The target was the acyl carrier protein from Streptomyces.

Target sequence: MGSQIVEEFTEAWLKDLLQSHFQIDPTKMEGAVRFSDLELDSIAVMELIVVIEEQTGIDVQESLLEKMNLDTTLAEAVAAVDQVLRMAGAATKNDA

Starting minibinder sequence: SNKLEEAKREKAKLKRWLKDHKAVLAALKDGIVADDLSKNSKRFLRMVAKKKNAKKSKKLFAKFLKVAIAELEKGIVMLKAKIAQ

Co-folded model of the target and the binder:
Amino acid sequence: MGSQIVEEFTEAWLKDLLQSHFQIDPTKMEGAVRFSDLELDSIAVMELIVVIEEQTGIDVQESLLEKMNLDTTLAEAVAAVDQVLRMAGAATKNDA
Amino acid sequence: SNKLEEAKREKAKLKRWLKDHKAVLAALKDGIVADDLSKNSKRFLRMVAKKKNAKKSKKLFAKFLKVAIAELEKGIVMLKAKIAQ
């Protein structure tokens, strides 16, 4: 209960962001793929983090910029974002 | 061998990204924007310009800019290390 962060940050949510914002072919996002495998460098990862902040309204930039880079897999990125959003929402918990 | 050619292609990609990172860093520090930046870097710089113009985000923009510059410098170091491998 409490405030709602958009449903748990999921791999599906990240893939939708990559498709809509970066125009990445969804068939290229299957399996254990890294951002660099999608031609997304550290700059694109920084942009992704800005988009996440805009959509969630939570200041995540400093925390995520230090944790994510071109070598990060999509699964690792989901875990990092989920962790940071959970920590940012510590004053208000959501039900899983 | 095929592994050698794959390594050469990866190194060329990393060198292109390194050049792009340096160009983006110059844009953030000095306002100099190269025309041959990658699609992702051009979009990022447009987003940075949009954030700079937002009234409520001036303090957040300054903090963002400092962090972004630091991460670009770290990225340059990481890319140089990968290229040296």
């Amino acid at each position: 209960m409490g405030s709602q962060i958009v449903e748990e940050f999921t791999e599906a949510w990240l893939k939708d962001l990559l498709q809509s914002h970066f125009q990445i072919d969804p068939t290229k996002m299957e399996g254990a793929v890294r951002f660099s495998d999608l031609e997304l460098d550290s700059i694109a990862v920084m942009e992704l983090i800005v988009v996440i902040e805009e959509q969630t309204g939570i200041d995540v930039q400093e925390s995520l910029l230090e944790k994510m880079n071109l070598d990060t897999t999509l699964a690792e990125a989901v875990a990092a974002v989920d962790q940071v959003l959970r920590m940012a929402g510590a004053a208000t918990k959501n039900d899983a | 061998s095929n592994k050698l050619e794959e390594a050469k292609r990866e190194k060329a990609k990393l060198k292109r990204w390194l050049k792009d990172h340096k160009a983006v860093l110059a844009a953030l520090k000095d306002g100099i924007v190269a025309d041959d930046l990658s699609k992702n870097s051009k979009r990022f710089l447009r987003m940075v310009a949009k954030k700079k113009n937002a009234k409520k985000s001036k303090k957040l923009f300054a903090k963002f800019l400092k962090v972004a510059i630091a991460e670009l410098e770290k990225g340059i170091v990481m890319l140089k290390a990968k290229i040296a491998q």

All structures and outcomes here were computed predictions, and none was confirmed by experiment.

## Candidate 1: D20L/M78H

In the starting design, the first baseline, binder Asp20 on helix 1 lay near the like-charged target Asp41, and Met78 on helix 3 rested against target loop residues Asn69 and Leu70. The predicted interface after D20L/M78H was less stable. The variant could not be placed reliably on the target, so its contacts offered no explanation, and neither edit could be blamed alone. Both were dropped.

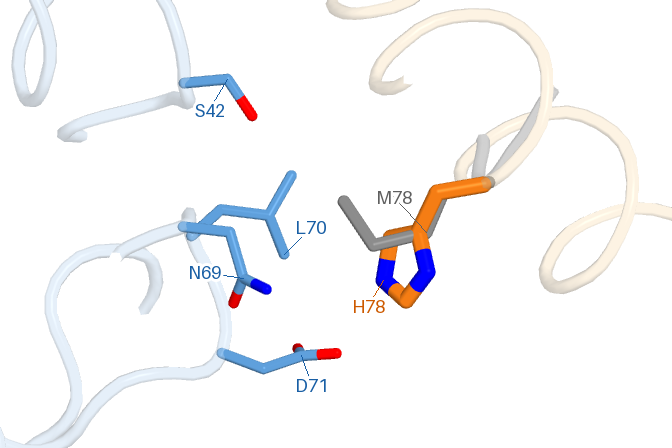
M78H overlaid on the baseline pose, with the old side chain gray, the new one orange, and target Ser42, Asn69, Leu70 and Asp71 blue. Each close-up shows one of several predicted models, with close polar atoms joined by dashes; the text follows the consensus of the predictions, so the two can differ.

## Candidate 2: E71F

Binder Glu71, on helix 3, touched target Leu65 and sat close to the negative charge of target Glu66. Set against the baseline, the E71F variant showed far superior predicted binding. The ring kept the contact with Leu65 and also reached target Ser42, Val45 and Met46, although binder Trp17 lost touch with target Leu70. The edit probably both relieved a repulsion and covered a largely nonpolar patch. This candidate became the baseline.

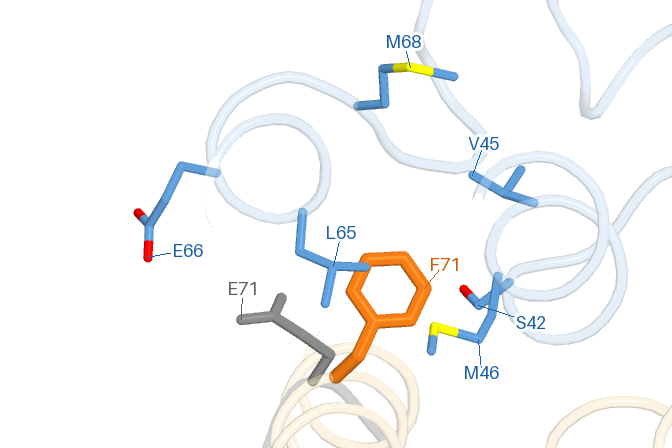
E71F among target Ser42, Val45, Met46, Leu65 and Glu66.

## Candidate 3: F44R/L72A

Binder Phe44, on helix 2, lay across target Ile43, Met46 and Glu47, while Leu72 on helix 3 also met Ile43. The prediction suggested that F44R/L72A made the binder far less potent at binding, and no dependable bound arrangement emerged. Placing a charge against nonpolar side chains, shortening the leucine, or both may have undermined the packing around target Ile43. The baseline stood.

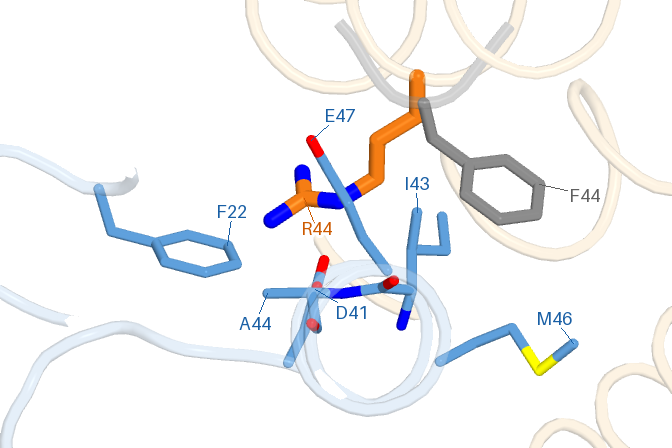
F44R overlaid on the baseline pose, near target Ile43, Met46 and Glu47.

## Candidate 4: K13Y/F71V

Binder Lys13, on helix 1, only grazed target Ser36 and Glu39, whereas binder Phe71 covered target Ser42, Val45, Met46 and Leu65. Modelled in complex, the K13Y/F71V variant seemed a much weaker binder and was set aside. Tyr13 found no lasting contact, and Val71 reached only Met46 and Leu65. The short, branched valine probably left part of the patch uncovered, though the edit at 13 may have contributed.

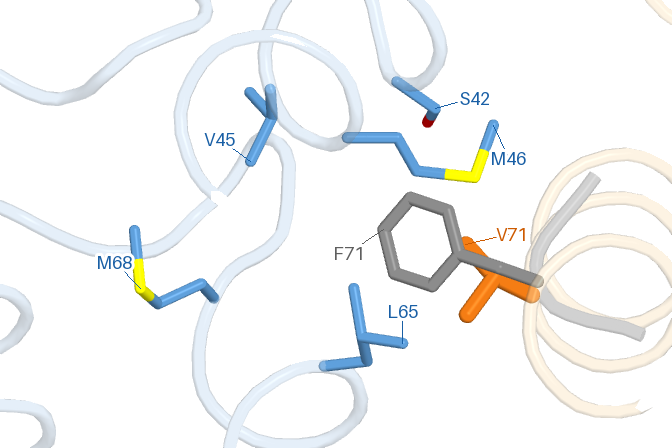
F71V beside target Ser42, Val45, Met46 and Leu65.

## Candidate 5: F71S

The single edit F71S again removed the binder ring that spanned target Ser42, Val45, Met46 and Leu65. Predicted binding worsened sharply. The small, polar serine touched only Leu65. With no accompanying edit, the loss belonged to position 71 and most likely reflected missing nonpolar packing. It also suggested that removing the original glutamate's charge was not the whole benefit of phenylalanine, which stayed.

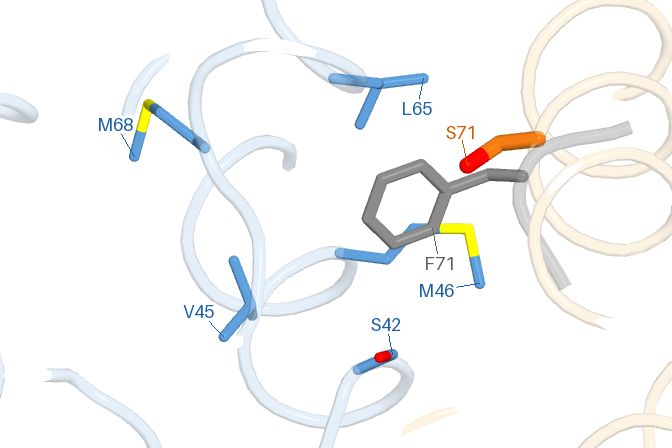
F71S with target Val45, Met46, Leu65 and Met68.

## Candidate 6: K51R/L79R

Binder Lys51, on helix 2, leaned on target Val50, and Leu79 on helix 3 brushed target Leu70. In the computational screen, K51R/L79R was predicted to weaken binding greatly. Arg51 kept the Val50 contact and added a salt bridge to target Glu54, Arg79 skimmed target Ser42, and binder Trp17 lost target Ser36. These contacts did not explain so large a loss, but they showed that a new salt bridge was no guarantee of a better design. Neither edit was kept.

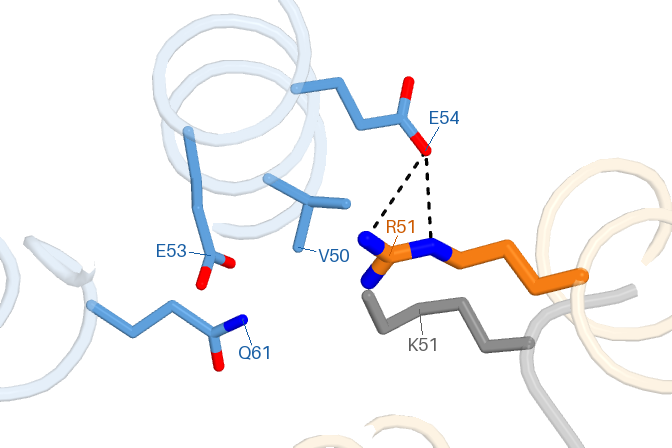
K51R near target Val50, Glu53, Glu54 and Gln61.

## Candidate 7: R43T/F71L

Binder Arg43, on helix 2, lay against target Phe22 and formed a salt bridge with target Glu47, while binder Phe71 occupied its nonpolar patch. The modelled interface after R43T/F71L was less stable. Thr43 still touched Glu47 but gave up the salt bridge and Phe22, and Leu71 retained only target Met46 and Leu65. Either loss could have accounted for the result, and the baseline was unchanged.

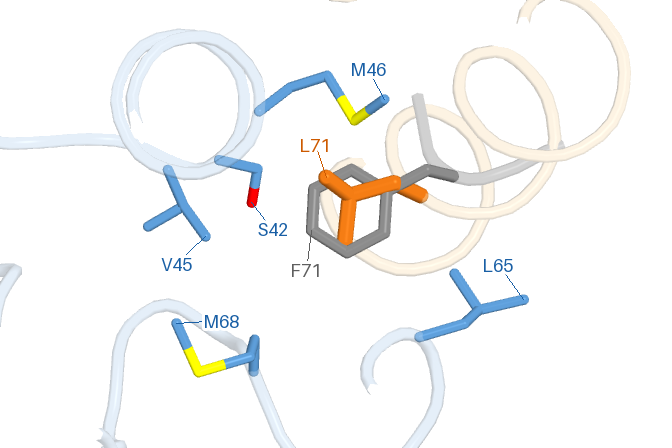
F71L facing target Ser42, Val45, Met46 and Leu65.

## Candidate 8: D20E/F71K

D20E/F71K lengthened the binder's acidic side chain near target Asp41 and replaced the ring lying on target Ser42, Val45, Met46 and Leu65. Compared with the baseline, its computed binding was inferior. Glu20 made glancing contact with target Ile43. Lys71 lay along Met46 and Leu65 and hydrogen-bonded to the backbone of target Leu65 and Met68, while contacts elsewhere were both gained and lost. Lysine's long hydrocarbon stem may have partly stood in for the ring, but the edits could not be judged separately, and both were dropped.

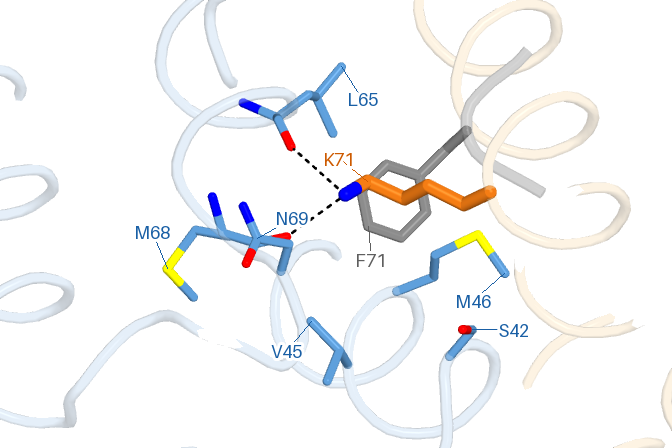
F71K among target Met46, Leu65, Met68 and Asn69.

## Candidate 9: W17K

Binder Trp17, on helix 1, rested on target Ser36, Glu39 and Asp41. W17K was expected to leave the binder less potent at binding. Lys17 scarcely reached Glu39 and Asp41, and binder His21 and Met78 lost target Ser42 and Asn69, respectively. A positive charge might have seemed suited to this acidic loop, but the broad indole surface apparently mattered more. Trp17 was retained.

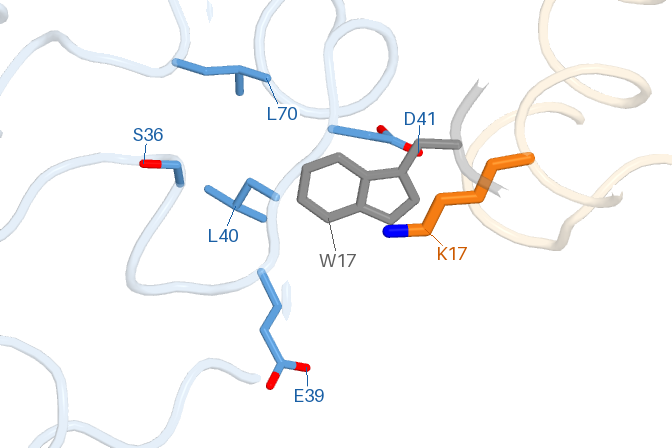
W17K beside target Ser36, Glu39 and Asp41.

## Candidate 10: H21G

Binder His21, one turn along helix 1 from Trp17, sat against target Asp41, Ser42 and Ile43. In the modelled complex, the H21G variant appeared to be a far weaker binder. Its position on the target was too uncertain for contacts to be read. Glycine offers no side chain for packing and tends to destabilize helices, and either effect could have been responsible. His21 stayed.

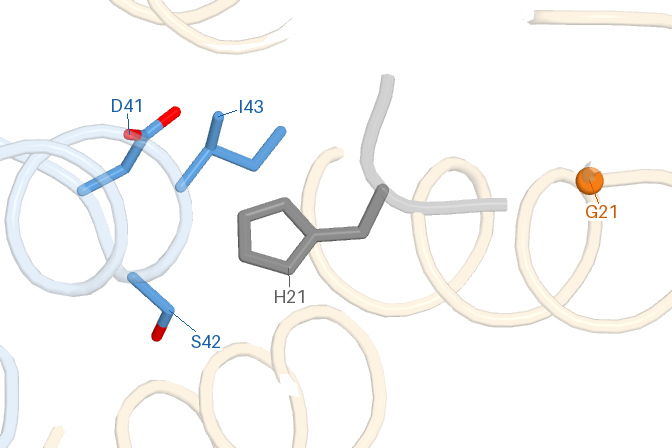
H21G overlaid on the baseline pose, with target Asp41, Ser42 and Ile43.

## Candidate 11: L60K/F64L

On binder helix 3, Leu60 had no persistent contact with the target, while Phe64 pressed against target Met46, Val50 and Gln61. With L60K/F64L, predicted binding improved greatly. Lys60 likewise held no steady contact, and Leu64 only brushed the ring's former partners. Elsewhere, binder Asn40 gained contact with target Asp41, and binder Leu72 with target Ser42.

The contacts at the edited positions did not explain the gain. A smaller residue at 64 may have let the helices settle more closely, or lysine may have better suited a position outside the interface, but neither edit was tested alone. Both joined E71F in the new baseline.

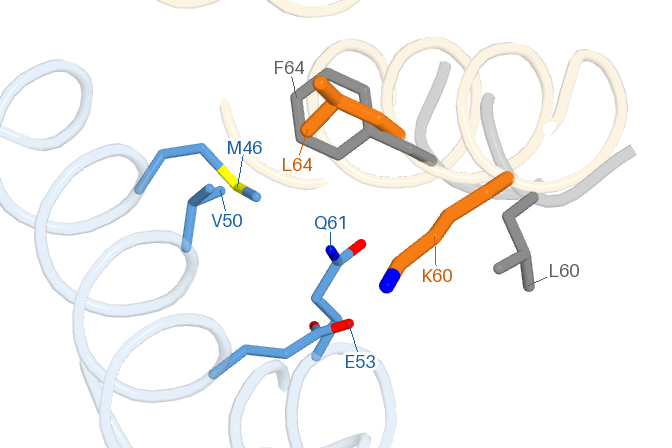
L60K/F64L with target Met46, Val50, Glu53 and Gln61.

## Candidate 12: F71E

In this baseline, binder Phe71 touched target Ile49 and Met68 as well as Ser42, Val45, Met46 and Leu65. F71E, which restored the starting residue, was predicted to weaken binding. Glu71 kept only Met46 and Leu65, and binder Trp17 and His21 also lost contacts. The carboxylate again seemed a poor match for a mostly nonpolar surface, and Phe71 remained.

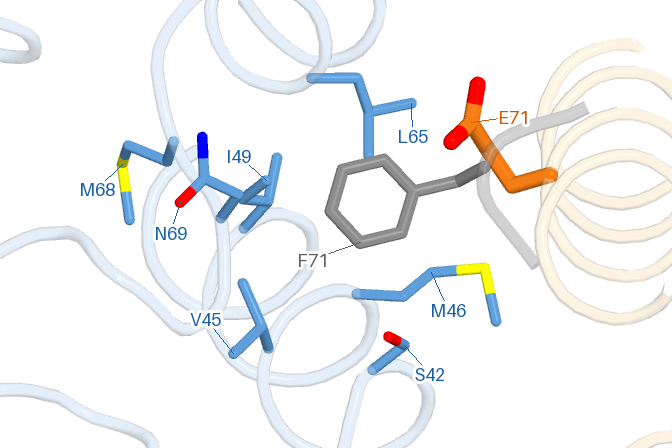
F71E among target Val45, Met46, Ile49, Leu65 and Met68.

## Candidate 13: N40Q/M78E

Binder Asn40, on helix 2, hydrogen-bonded to target Asp41 and the backbone of target Glu39, while binder Met78 lay against target Asn69 and Asp71. After N40Q/M78E, the computed interface was less stable. Gln40 lost those hydrogen bonds and made only faint contacts, and Glu78 merely grazed target Ser42 and Asn69. Glutamine's extra methylene may have misplaced the amide, and glutamate may have been repelled by Asp71. Their shares were unresolved, and neither was carried forward.

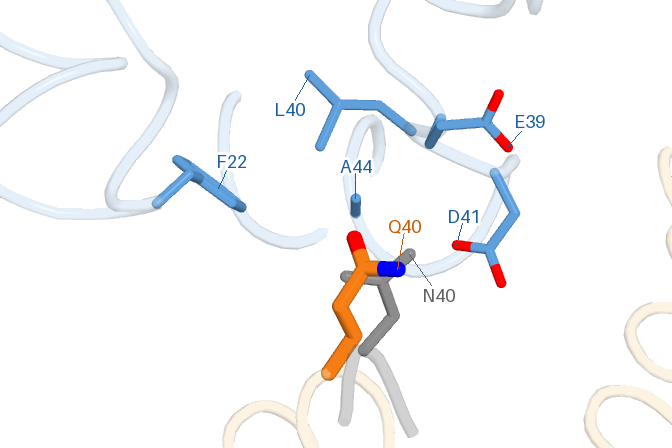
N40Q near target Glu39, Leu40, Asp41 and Ala44.

## Candidate 14: A68L/K82L

On binder helix 3, Ala68 was tucked against target Met46, and Lys82 formed a salt bridge with target Asp71. Set beside the baseline, A68L/K82L was far inferior in predicted binding. The binder shifted on the target: Leu68 met target Ser42, Leu82 had no stable partner, and helix 1 lost contacts, although binder Lys60 gained a salt bridge to target Asp59. Crowding at 68, the missing charge at 82, or both could have driven the shift. The baseline stood.

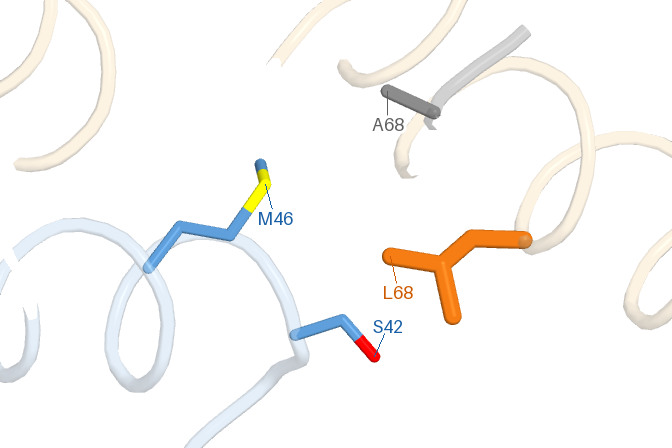
A68L with target Ser42 and Met46, the baseline binder overlaid on the variant's pose.

## Candidate 15: L72H

Binder Leu72, next to Phe71 on helix 3, nestled against target Ser42 and Ile43. By prediction, L72H rendered the binder much less potent at binding. His72 kept only Ile43, while binder Trp17 lost target Ser36 and Glu39, and binder His21 lost target Asp41. The flat, polar imidazole probably fitted poorly in leucine's place and disturbed the seating of helix 1. Leu72 was kept.

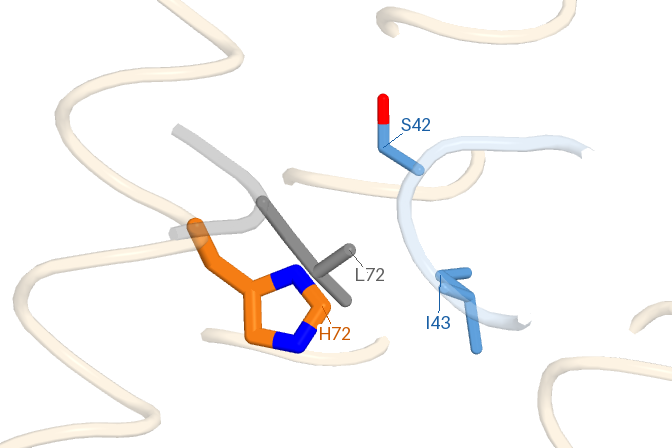
L72H beside target Ser42 and Ile43.

## Candidate 16: W17Y

W17Y put a smaller aromatic ring where binder Trp17 spanned target Ser36, Glu39 and Asp41. Modelled with the target, the variant seemed a weaker binder and was not adopted. Tyr17 reached only Asp41, and nearby binder His21 lost target Asp41 and Ser42. Together with W17K, this suggested that the site needed the breadth of tryptophan, which may also have helped position His21.

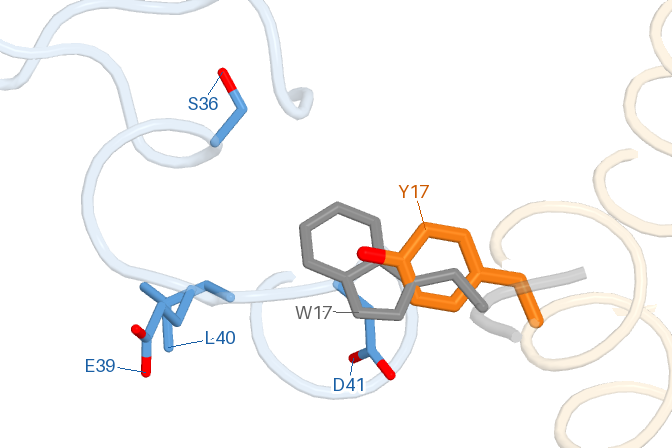
W17Y with target Ser36, Glu39, Leu40 and Asp41.

## What the predictions favored

The best design overall was candidate 11, which carried L60K/F64L/E71F and was predicted to bind far better than the start, with a confidently modelled interface.

Final sequence: SNKLEEAKREKAKLKRWLKDHKAVLAALKDGIVADDLSKNSKRFLRMVAKKKNAKKSKKKFAKLLKVAIAFLEKGIVMLKAKIAQ

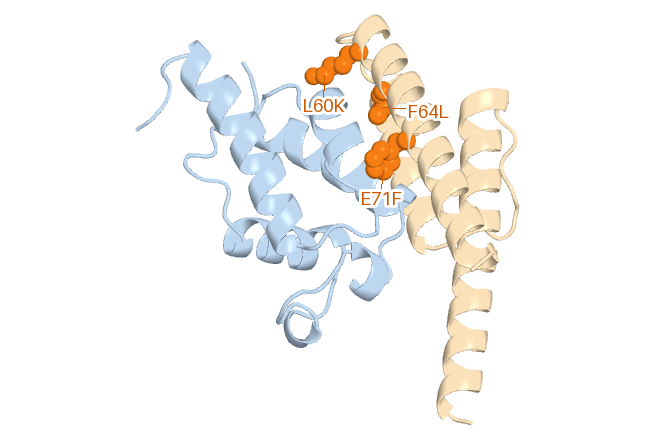
The final complex, with the target pale blue, the binder pale orange, and the side chains changed by L60K/F64L/E71F as orange spheres.

The predictions most clearly favored a large, nonpolar ring at binder position 71, covering the target patch around Val45, Met46, Ile49, Leu65 and Met68. Every variant with another residue there fared worse than its phenylalanine counterpart. Single edits also supported leucine at 72, against target Ser42 and Ile43, tryptophan at 17, along the target's acidic loop, and histidine over glycine at 21.

Paired edits gave less direct evidence. They favored lysine at binder position 60 together with leucine at 64, and were consistent with keeping an aromatic Phe44, a small Ala68, an uncharged Met78 and the short hydrogen-bonding amide of Asn40. Binder Arg43, Lys51 and Lys82 formed salt bridges with target Glu47, Glu54 and Asp71, respectively, though none was tested alone.

The predictions disfavored shrinking the side chains at binder positions 17, 21 and 71, and exchanging well-packed nonpolar residues for polar or charged ones. Although this target was acidic, added positive charge was no substitute for fit: the favored design covered its nonpolar surface closely and placed complementary charges around that core.